User: How can a binder grip a surface that mixes exposed hydrophobic side chains with charged ones that are costly to strip of water? The target is a cupin type-2 domain-containing protein from Pseudoxanthomonas dokdonensis.

Target sequence: MPALAVQKMECAAGQEGDGGWQHPTKAVGEHPAVILGEVDLGQESIQQPGYFLRMRTVTVEPGGVIPYHSHGKRPGIFFMKHGQIKIYVDGCKMPLVLNEGDSVVEDHRIKHFARNETDDVAILLVADIHQ

Starting binder, an 89-residue minibinder: QRIEVPDSVYDAVEEVLKKNPELSFALPYIAEIRRLKKEGASLSEVGRYLRHIKSQAEDFEDQYPDLIKEIQKQVKIVRALIEKEKALQ

Computed backbone of the complex, before any changes:
Amino acid sequence: MPALAVQKMECAAGQEGDGGWQHPTKAVGEHPAVILGEVDLGQESIQQPGYFLRMRTVTVEPGGVIPYHSHGKRPGIFFMKHGQIKIYVDGCKMPLVLNEGDSVVEDHRIKHFARNETDDVAILLVADIHQ
Amino acid sequence: QRIEVPDSVYDAVEEVLKKNPELSFALPYIAEIRRLKKEGASLSEVGRYLRHIKSQAEDFEDQYPDLIKEIQKQVKIVRALIEKEKALQ
Repeated sequence: MPALAVQKMECAAGQEGDGGWQHPTKAVGEHPAVILGEVDLGQESIQQPGYFLRMRTVTVEPGGVIPYHSHGKRPGIFFMKHGQIKIYVDGCKMPLVLNEGDSVVEDHRIKHFARNETDDVAILLVADIHQ
Repeated sequence: QRIEVPDSVYDAVEEVLKKNPELSFALPYIAEIRRLKKEGASLSEVGRYLRHIKSQAEDFEDQYPDLIKEIQKQVKIVRALIEKEKALQ
């Protein structure tokens, strides 16, 4: 198996279904993101005025929560730089568990929330496109 | 020839964020933007953080369409300032 795993926002085999989770609406223990870089896609060969590719760090304290949201307007990929995060995805009975070194694709099909259910900080590197 | 973001931009965004508990997650970004500006951050850097606030707040556009439009308006003001600064270079 490769040392790094790429996960899609898909349920584990046999885990499709309704998890019954309450959808948190407020962030808890989420630090302000640090913007690491940005590309103005209107100035690049793909010529997408008004769109930007950015990369940022997202830091979530132990017990912290990233509230329920979608990626219809900001598709992206994130990578677990440190710690563990659980992703609660609509349509799955169990959360996806992402450990350090894992990455995942987030596109228009995804509605989810995330929790850091560990005693350590979780640090995500997030690349996305937004307007 | 230094172009500055008017404080009214930060104030307007902050007011929207304060009015709505689901948007309050972004209040620390306004504080960070004000700090970065005092430390000499460029218009482009400020713009990146304001667009970040906007993109995250847009997750709630269905619930708060008028408030999201206000944030979008302020981001457009800063974009225009960035373009003006580039033209003066």

Expert: It has to cover the hydrophobic groups while offering partners to the polar ones it buries. All structures and binding effects here are computed, and only experiments could confirm them. Each variant is compared with the reference, the best design so far.

User: What about p.Phe25Tyr/p.Tyr49Trp? Binder loop residue Phe25 grazes target Ala27, and Tyr49, in the third helix, rests on target Ile35.

Expert: The pair is predicted to be tolerated, with no clear gain, so the reference stays. Tyr25 packs against Ala27 and Trp49 still meets Ile35, suggesting that a larger ring adds little there.

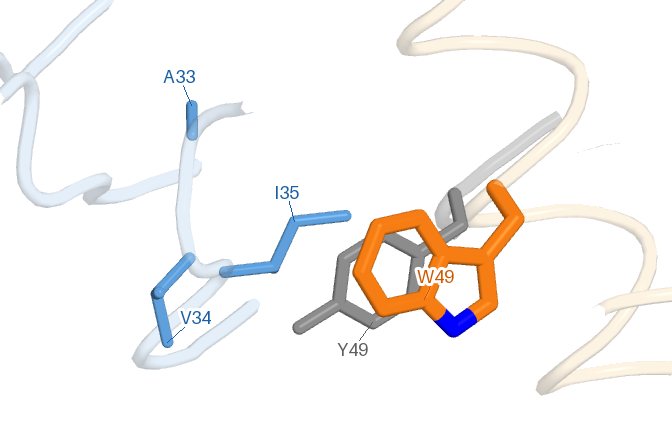
The p.Tyr49Trp replacement near target Ala33, Val34 and Ile35, with the old side chain gray, the new one orange and target residues blue. Only one of the repeated predictions is pictured each time, with dashes for its possible hydrogen bonds; the text goes by what most predictions agree on, which may be fewer bonds.

User: And p.Ser55Tyr/p.Asp59Ser, both in the third helix? Ser55 hydrogen-bonds to target Arg54 and touches His130, while Asp59 contacts target His69 and forms a salt bridge with Arg74.

Expert: This variant underperforms in silico. Its placement on the target is too uncertain to read contacts from, and either replacement could be responsible.

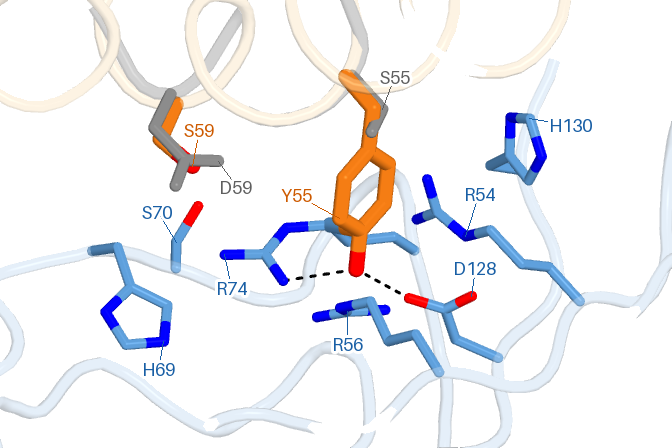
The p.Ser55Tyr/p.Asp59Ser replacements with target Arg54, His69, Arg74 and His130.

User: How does p.Phe25Thr/p.Glu58Gln fare? Phe25 only brushes target Ala27, and Glu58, in the third helix, lies against target Lys73.

Expert: Predicted binding is essentially unchanged. Thr25 skims target Lys26, and Gln58 has no persistent partner. Neither original contact seems to contribute much in this reference.

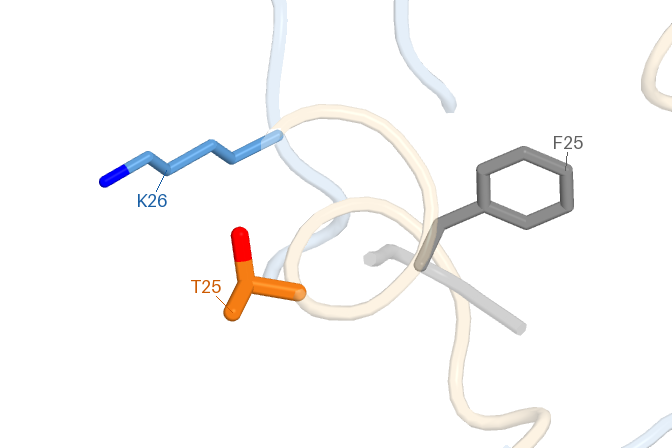
The p.Phe25Thr replacement beside target Lys26, with the old binder overlaid on the new pose.

User: What does p.Asp59Ser do alone, given the aspartate's contacts with target His69 and Arg74?

Expert: It is predicted to be advantageous and becomes the reference. Ser59 still touches His69, hydrogen-bonds to Arg74, and adds hydrogen bonds to target Ser70, including one between backbones. Binder Phe60 now reaches His69, and binder Asp62 pairs with target Lys111. The smaller residue probably lets the helix end settle closer to this target loop. That also points to bulky Tyr55 as the likely problem in the earlier pair.

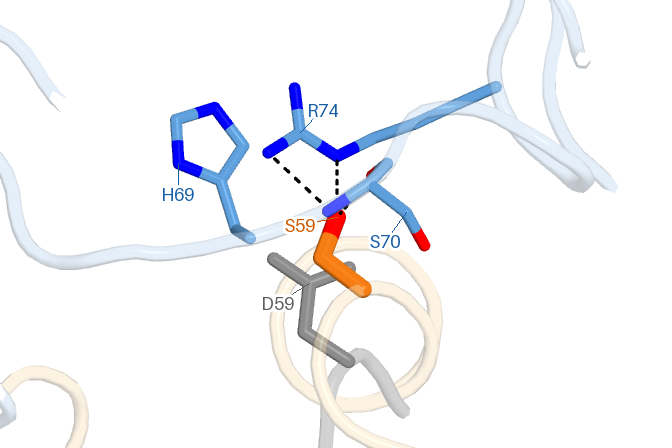
The p.Asp59Ser replacement with target His69, Ser70 and Arg74.

User: Pro28, in the binder's second helix, sits against target Pro32. What happens with p.Pro28Asp?

Expert: It is computed to be unfavorable and is not kept. Asp28 still touches Pro32, and binder Tyr49 picks up target Ile35, so the contacts do not explain the decline.

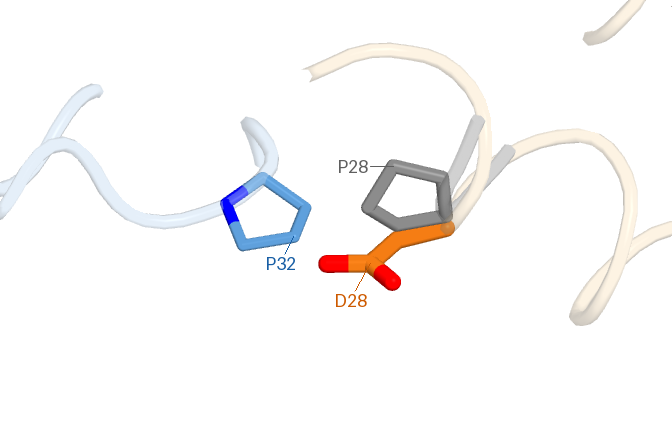
The p.Pro28Asp replacement beside target Pro32.

User: What about p.Leu23Phe/p.Leu27Asp? Neither leucine, one in a loop and one in the second helix, consistently touches the target.

Expert: Predicted binding is improved, and both replacements enter the reference. The new residues make no lasting contact either, but their neighbors shift. Binder Ser24 hydrogen-bonds to the backbone of target Ala27, and binder Phe25 packs against target Ala27 and Glu30. Binder Glu22 leaves target Thr25, while binder Tyr29 and His52 lose hydrogen bonds to target Ala33 and Arg54. A reshaped binder loop is a plausible cause, though neither replacement can be credited alone.

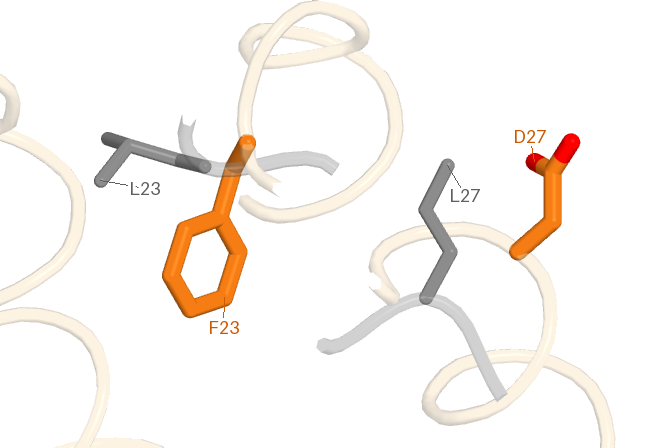
The p.Leu23Phe/p.Leu27Asp replacements, with no target residue close enough to draw.

User: Lys86, in the fourth helix, just reaches target Gln43. How does p.Lys86Asn compare?

Expert: It is predicted to be tolerated but does not displace the reference. Asn86 has no stable target contact, and binder His52 regains its bond to target Arg54. The position appears peripheral.

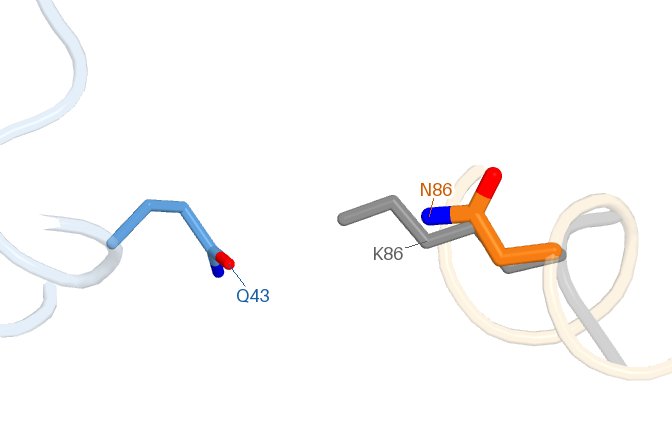
The p.Lys86Asn replacement near target Gln43.

User: And p.Arg51Gln/p.Glu58Asp? Arg51, in the third helix, forms a salt bridge with target Glu38 and lies against target Phe52 and Gln131. Glu58 touches target Lys73.

Expert: Together they are expected to hurt. Asp58 still meets Lys73, but Gln51 keeps only Phe52, and binder Arg48 loses target Ile35. The missing salt bridge is a likely cause, although the shorter acid may contribute.

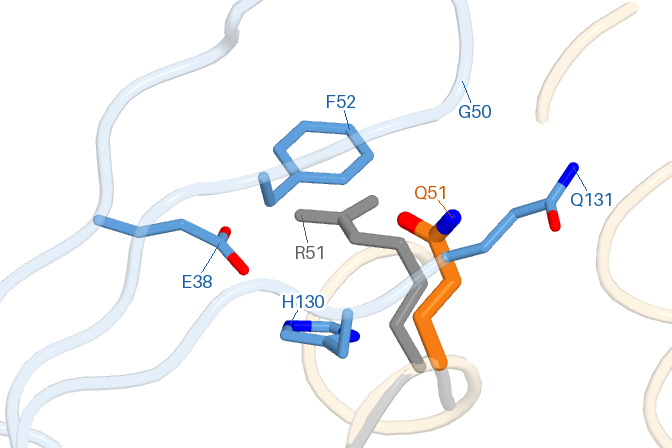
The p.Arg51Gln replacement with target Glu38, Phe52, His130 and Gln131.

User: What does p.Arg51Glu do at that same arginine, the partner of target Glu38?

Expert: Predicted binding is sharply reduced, and no reliable bound arrangement emerges. An acid facing Glu38 would turn attraction into repulsion. Both variants at this position fit a preference for positive charge.

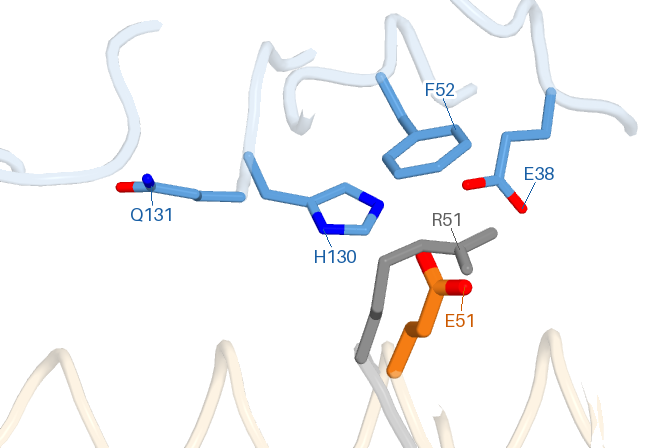
The p.Arg51Glu replacement with target Glu38, Phe52, His130 and Gln131.

User: How does p.Pro28Asp behave in the present reference, where Pro28 still rests on target Pro32?

Expert: Here it outperforms in silico and is carried forward. Asp28 keeps the Pro32 contact, and binder Gln56 gains a hydrogen bond to target Arg56. The replacement that was unfavorable earlier now sits beside Phe23 and Asp27, so its effect apparently depends on how they shape this region.

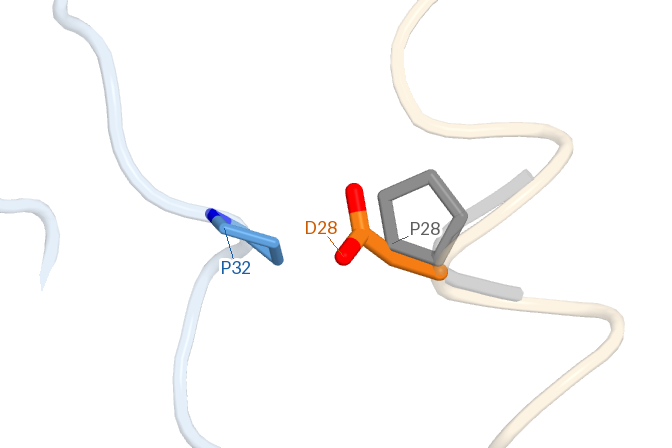
The p.Pro28Asp replacement beside target Pro32.

User: What about p.Pro21Val/p.Ser59Ala? Loop residue Pro21 has no regular target partner. Ser59 touches target His69 and hydrogen-bonds to Arg74 and the Ser70 backbone.

Expert: The combination is predicted to be damaging. Val21 stays clear of the target. Ala59 retains His69 and the backbone bond but loses Arg74, which binder Gln56 takes up, and binder Phe60 leaves His69. The missing hydroxyl may matter, though the proline replacement cannot be excluded.

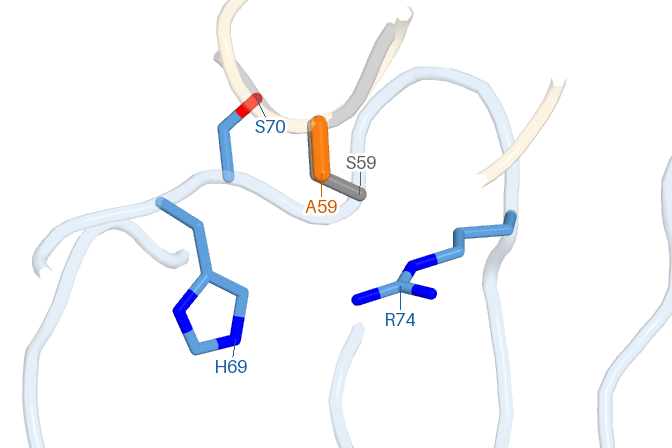
The p.Ser59Ala replacement with target His69, Ser70 and Arg74.

User: Glu58 lies along target Lys73. What is the effect of p.Glu58Ala?

Expert: It underperforms in silico. Ala58 still touches Lys73, but binder Glu61 loses its contacts with target Ser70 and Lys111. Since glutamine was tolerated in an earlier pair, a long polar side chain may matter more here than the charge itself.

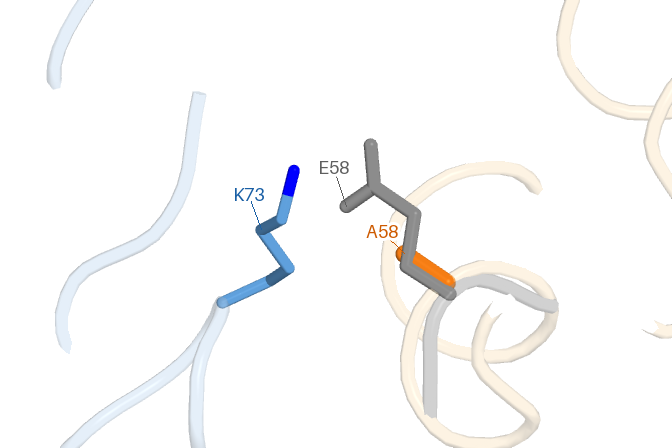
The p.Glu58Ala replacement beside target Lys73.

User: And p.Arg48Phe/p.Arg79Glu? Arg48, in the third helix, covers target Ile35 and Glu38. Arg79, in the fourth, grazes target Gly50.

Expert: This is computed to be strongly unfavorable. Phe48 touches the same residues, while Glu79 holds no contact. Binder Arg51, Gln56 and Phe60 lose target His130, Arg56 and His69, respectively. Arginine can cover Ile35 with its hydrocarbon stem while offering charge near Glu38, which phenylalanine cannot. That may explain the drop, but the charge reversal at binder position 79 could share the blame.

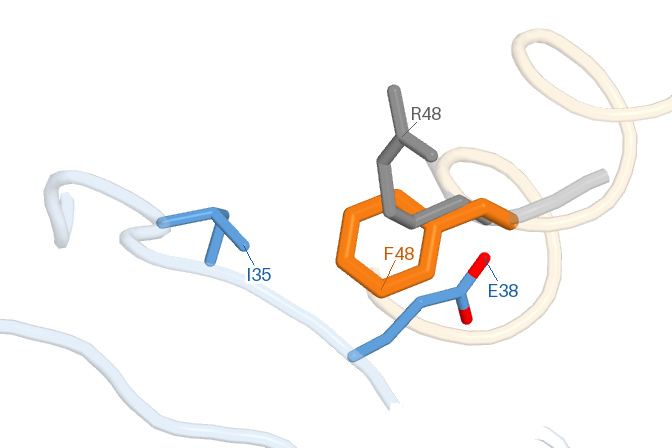
The p.Arg48Phe replacement with target Ile35 and Glu38.

User: Phe25 now contacts target Ala27, Glu30, His31 and Pro32. How does p.Phe25Asn fare?

Expert: Predicted binding is reduced. Asn25 only skims Ala27 and Glu30, and several contacts along the binder's third helix disappear. A small amide probably cannot cover this target loop as the ring does. Threonine was tolerated earlier, but Phe25 was hardly engaged then.

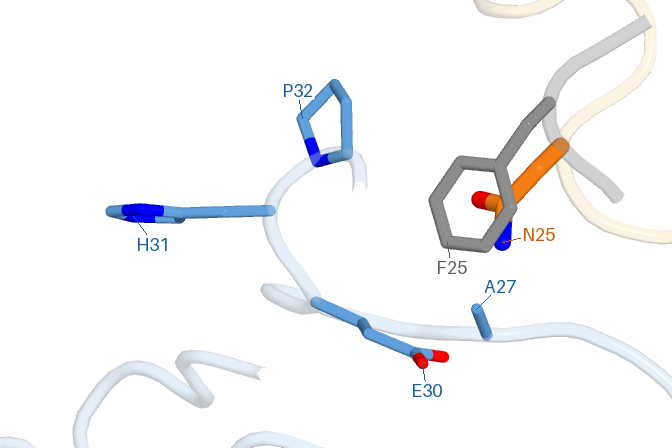
The p.Phe25Asn replacement with target Ala27, Glu30, His31 and Pro32.

User: What about p.Phe25Tyr, starting from those same contacts?

Expert: It is predicted to be tolerated, with no clear advantage, so Phe25 stays. Tyr25 packs against target Ala27, Glu30 and Pro67 and hydrogen-bonds to Glu30. These contacts seem to compensate for those lost with His31 and Pro32.

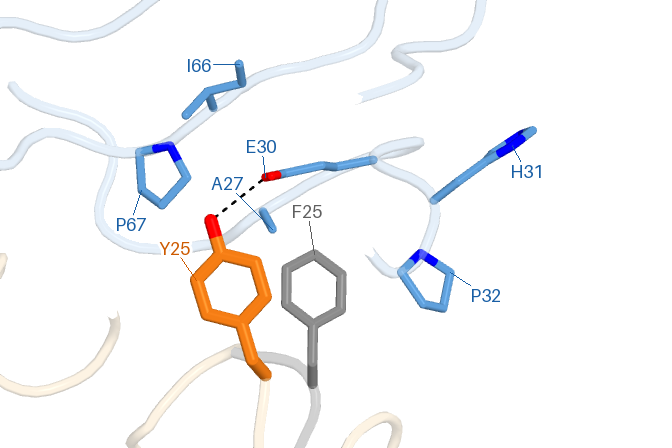
The p.Phe25Tyr replacement with target Ala27, Glu30, His31, Pro32 and Pro67.

User: And p.Phe25Ile, again replacing the ring that spans this target loop?

Expert: It is expected to hurt. Ile25 reaches only target Pro32, and binder Arg51, Gln56 and Glu61 also lose contacts. Hydrophobicity alone appears insufficient without the reach and flat face of an aromatic ring.

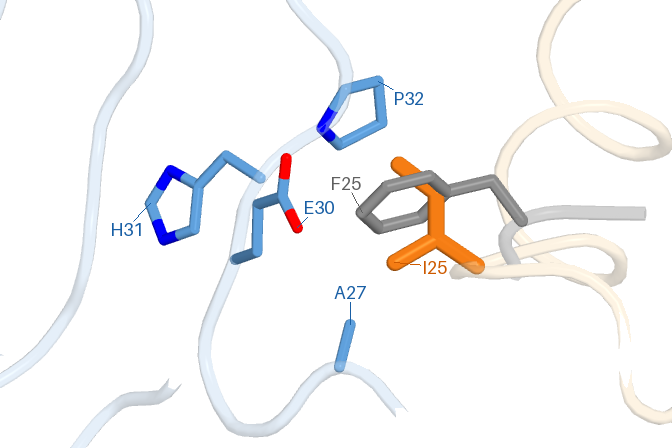
The p.Phe25Ile replacement with target Ala27, Glu30, His31 and Pro32.

User: What happens with p.Ser59Gly, where the serine engages target His69, Ser70 and Arg74?

Expert: It is predicted to be damaging. Gly59 maintains no target contact, and binder Phe60 and Glu61 lose their respective links to His69 and Ser70, despite new contacts earlier in the helix. Glycine lacks the hydroxyl and may loosen the helix end, so smallness alone seems insufficient.

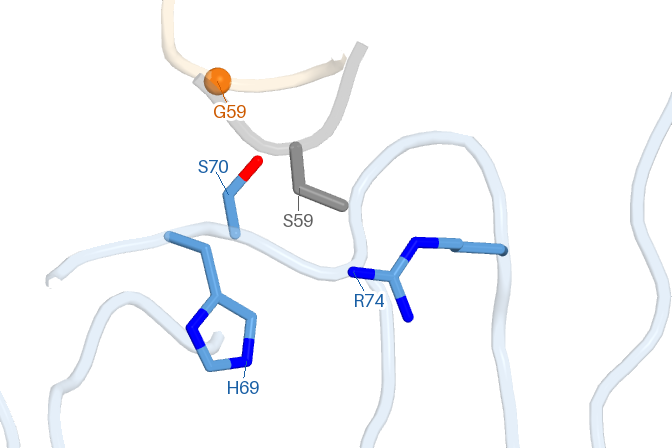
The p.Ser59Gly replacement with target His69, Ser70 and Arg74.

User: Which design is best overall?

Expert: The one carrying p.Leu23Phe/p.Leu27Asp/p.Pro28Asp/p.Asp59Ser. It far outperforms the starting binder in silico, and its interface is modelled with confidence.

Final sequence: QRIEVPDSVYDAVEEVLKKNPEFSFADDYIAEIRRLKKEGASLSEVGRYLRHIKSQAESFEDQYPDLIKEIQKQVKIVRALIEKEKALQ

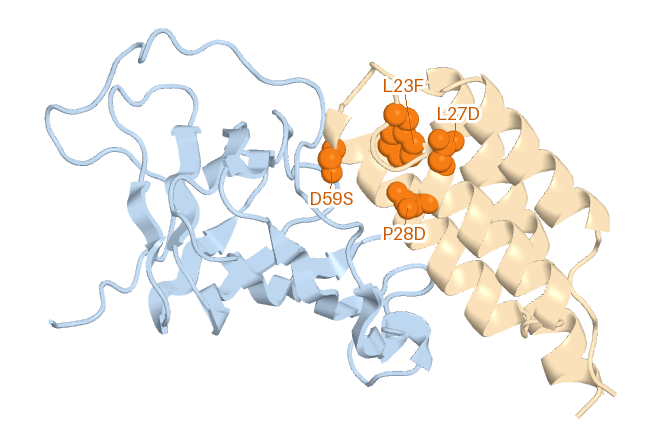
The final complex, with the target pale blue, the binder pale orange and side chains that differ from the start as orange spheres.

User: What does this target want from a binder?

Expert: The predictions favor a third helix that presents Arg51 to target Glu38 and, less certainly, Arg48 across target Ile35 and Glu38. Further along, they favor a small, hydrogen-bonding serine at binder position 59 against target His69, Ser70 and Arg74, probably another at 55 near target Arg54, and a long polar residue at 58 beside target Lys73. Binder Phe60 and Glu61 extend this contact to target Pro67 and Lys111.

On the target loop from Ala27 to Pro32, they favor phenylalanine or tyrosine at binder position 25, with Phe23 and Asp27 nearby. Asp28 is favored only in that setting.

They argue against an acid at binder position 51, glycine or aspartate at 59, alanine at 58, and asparagine or isoleucine at 25 once that position is engaged. Aromatic rings at 48 and 55 also look risky, though that evidence comes only from paired replacements.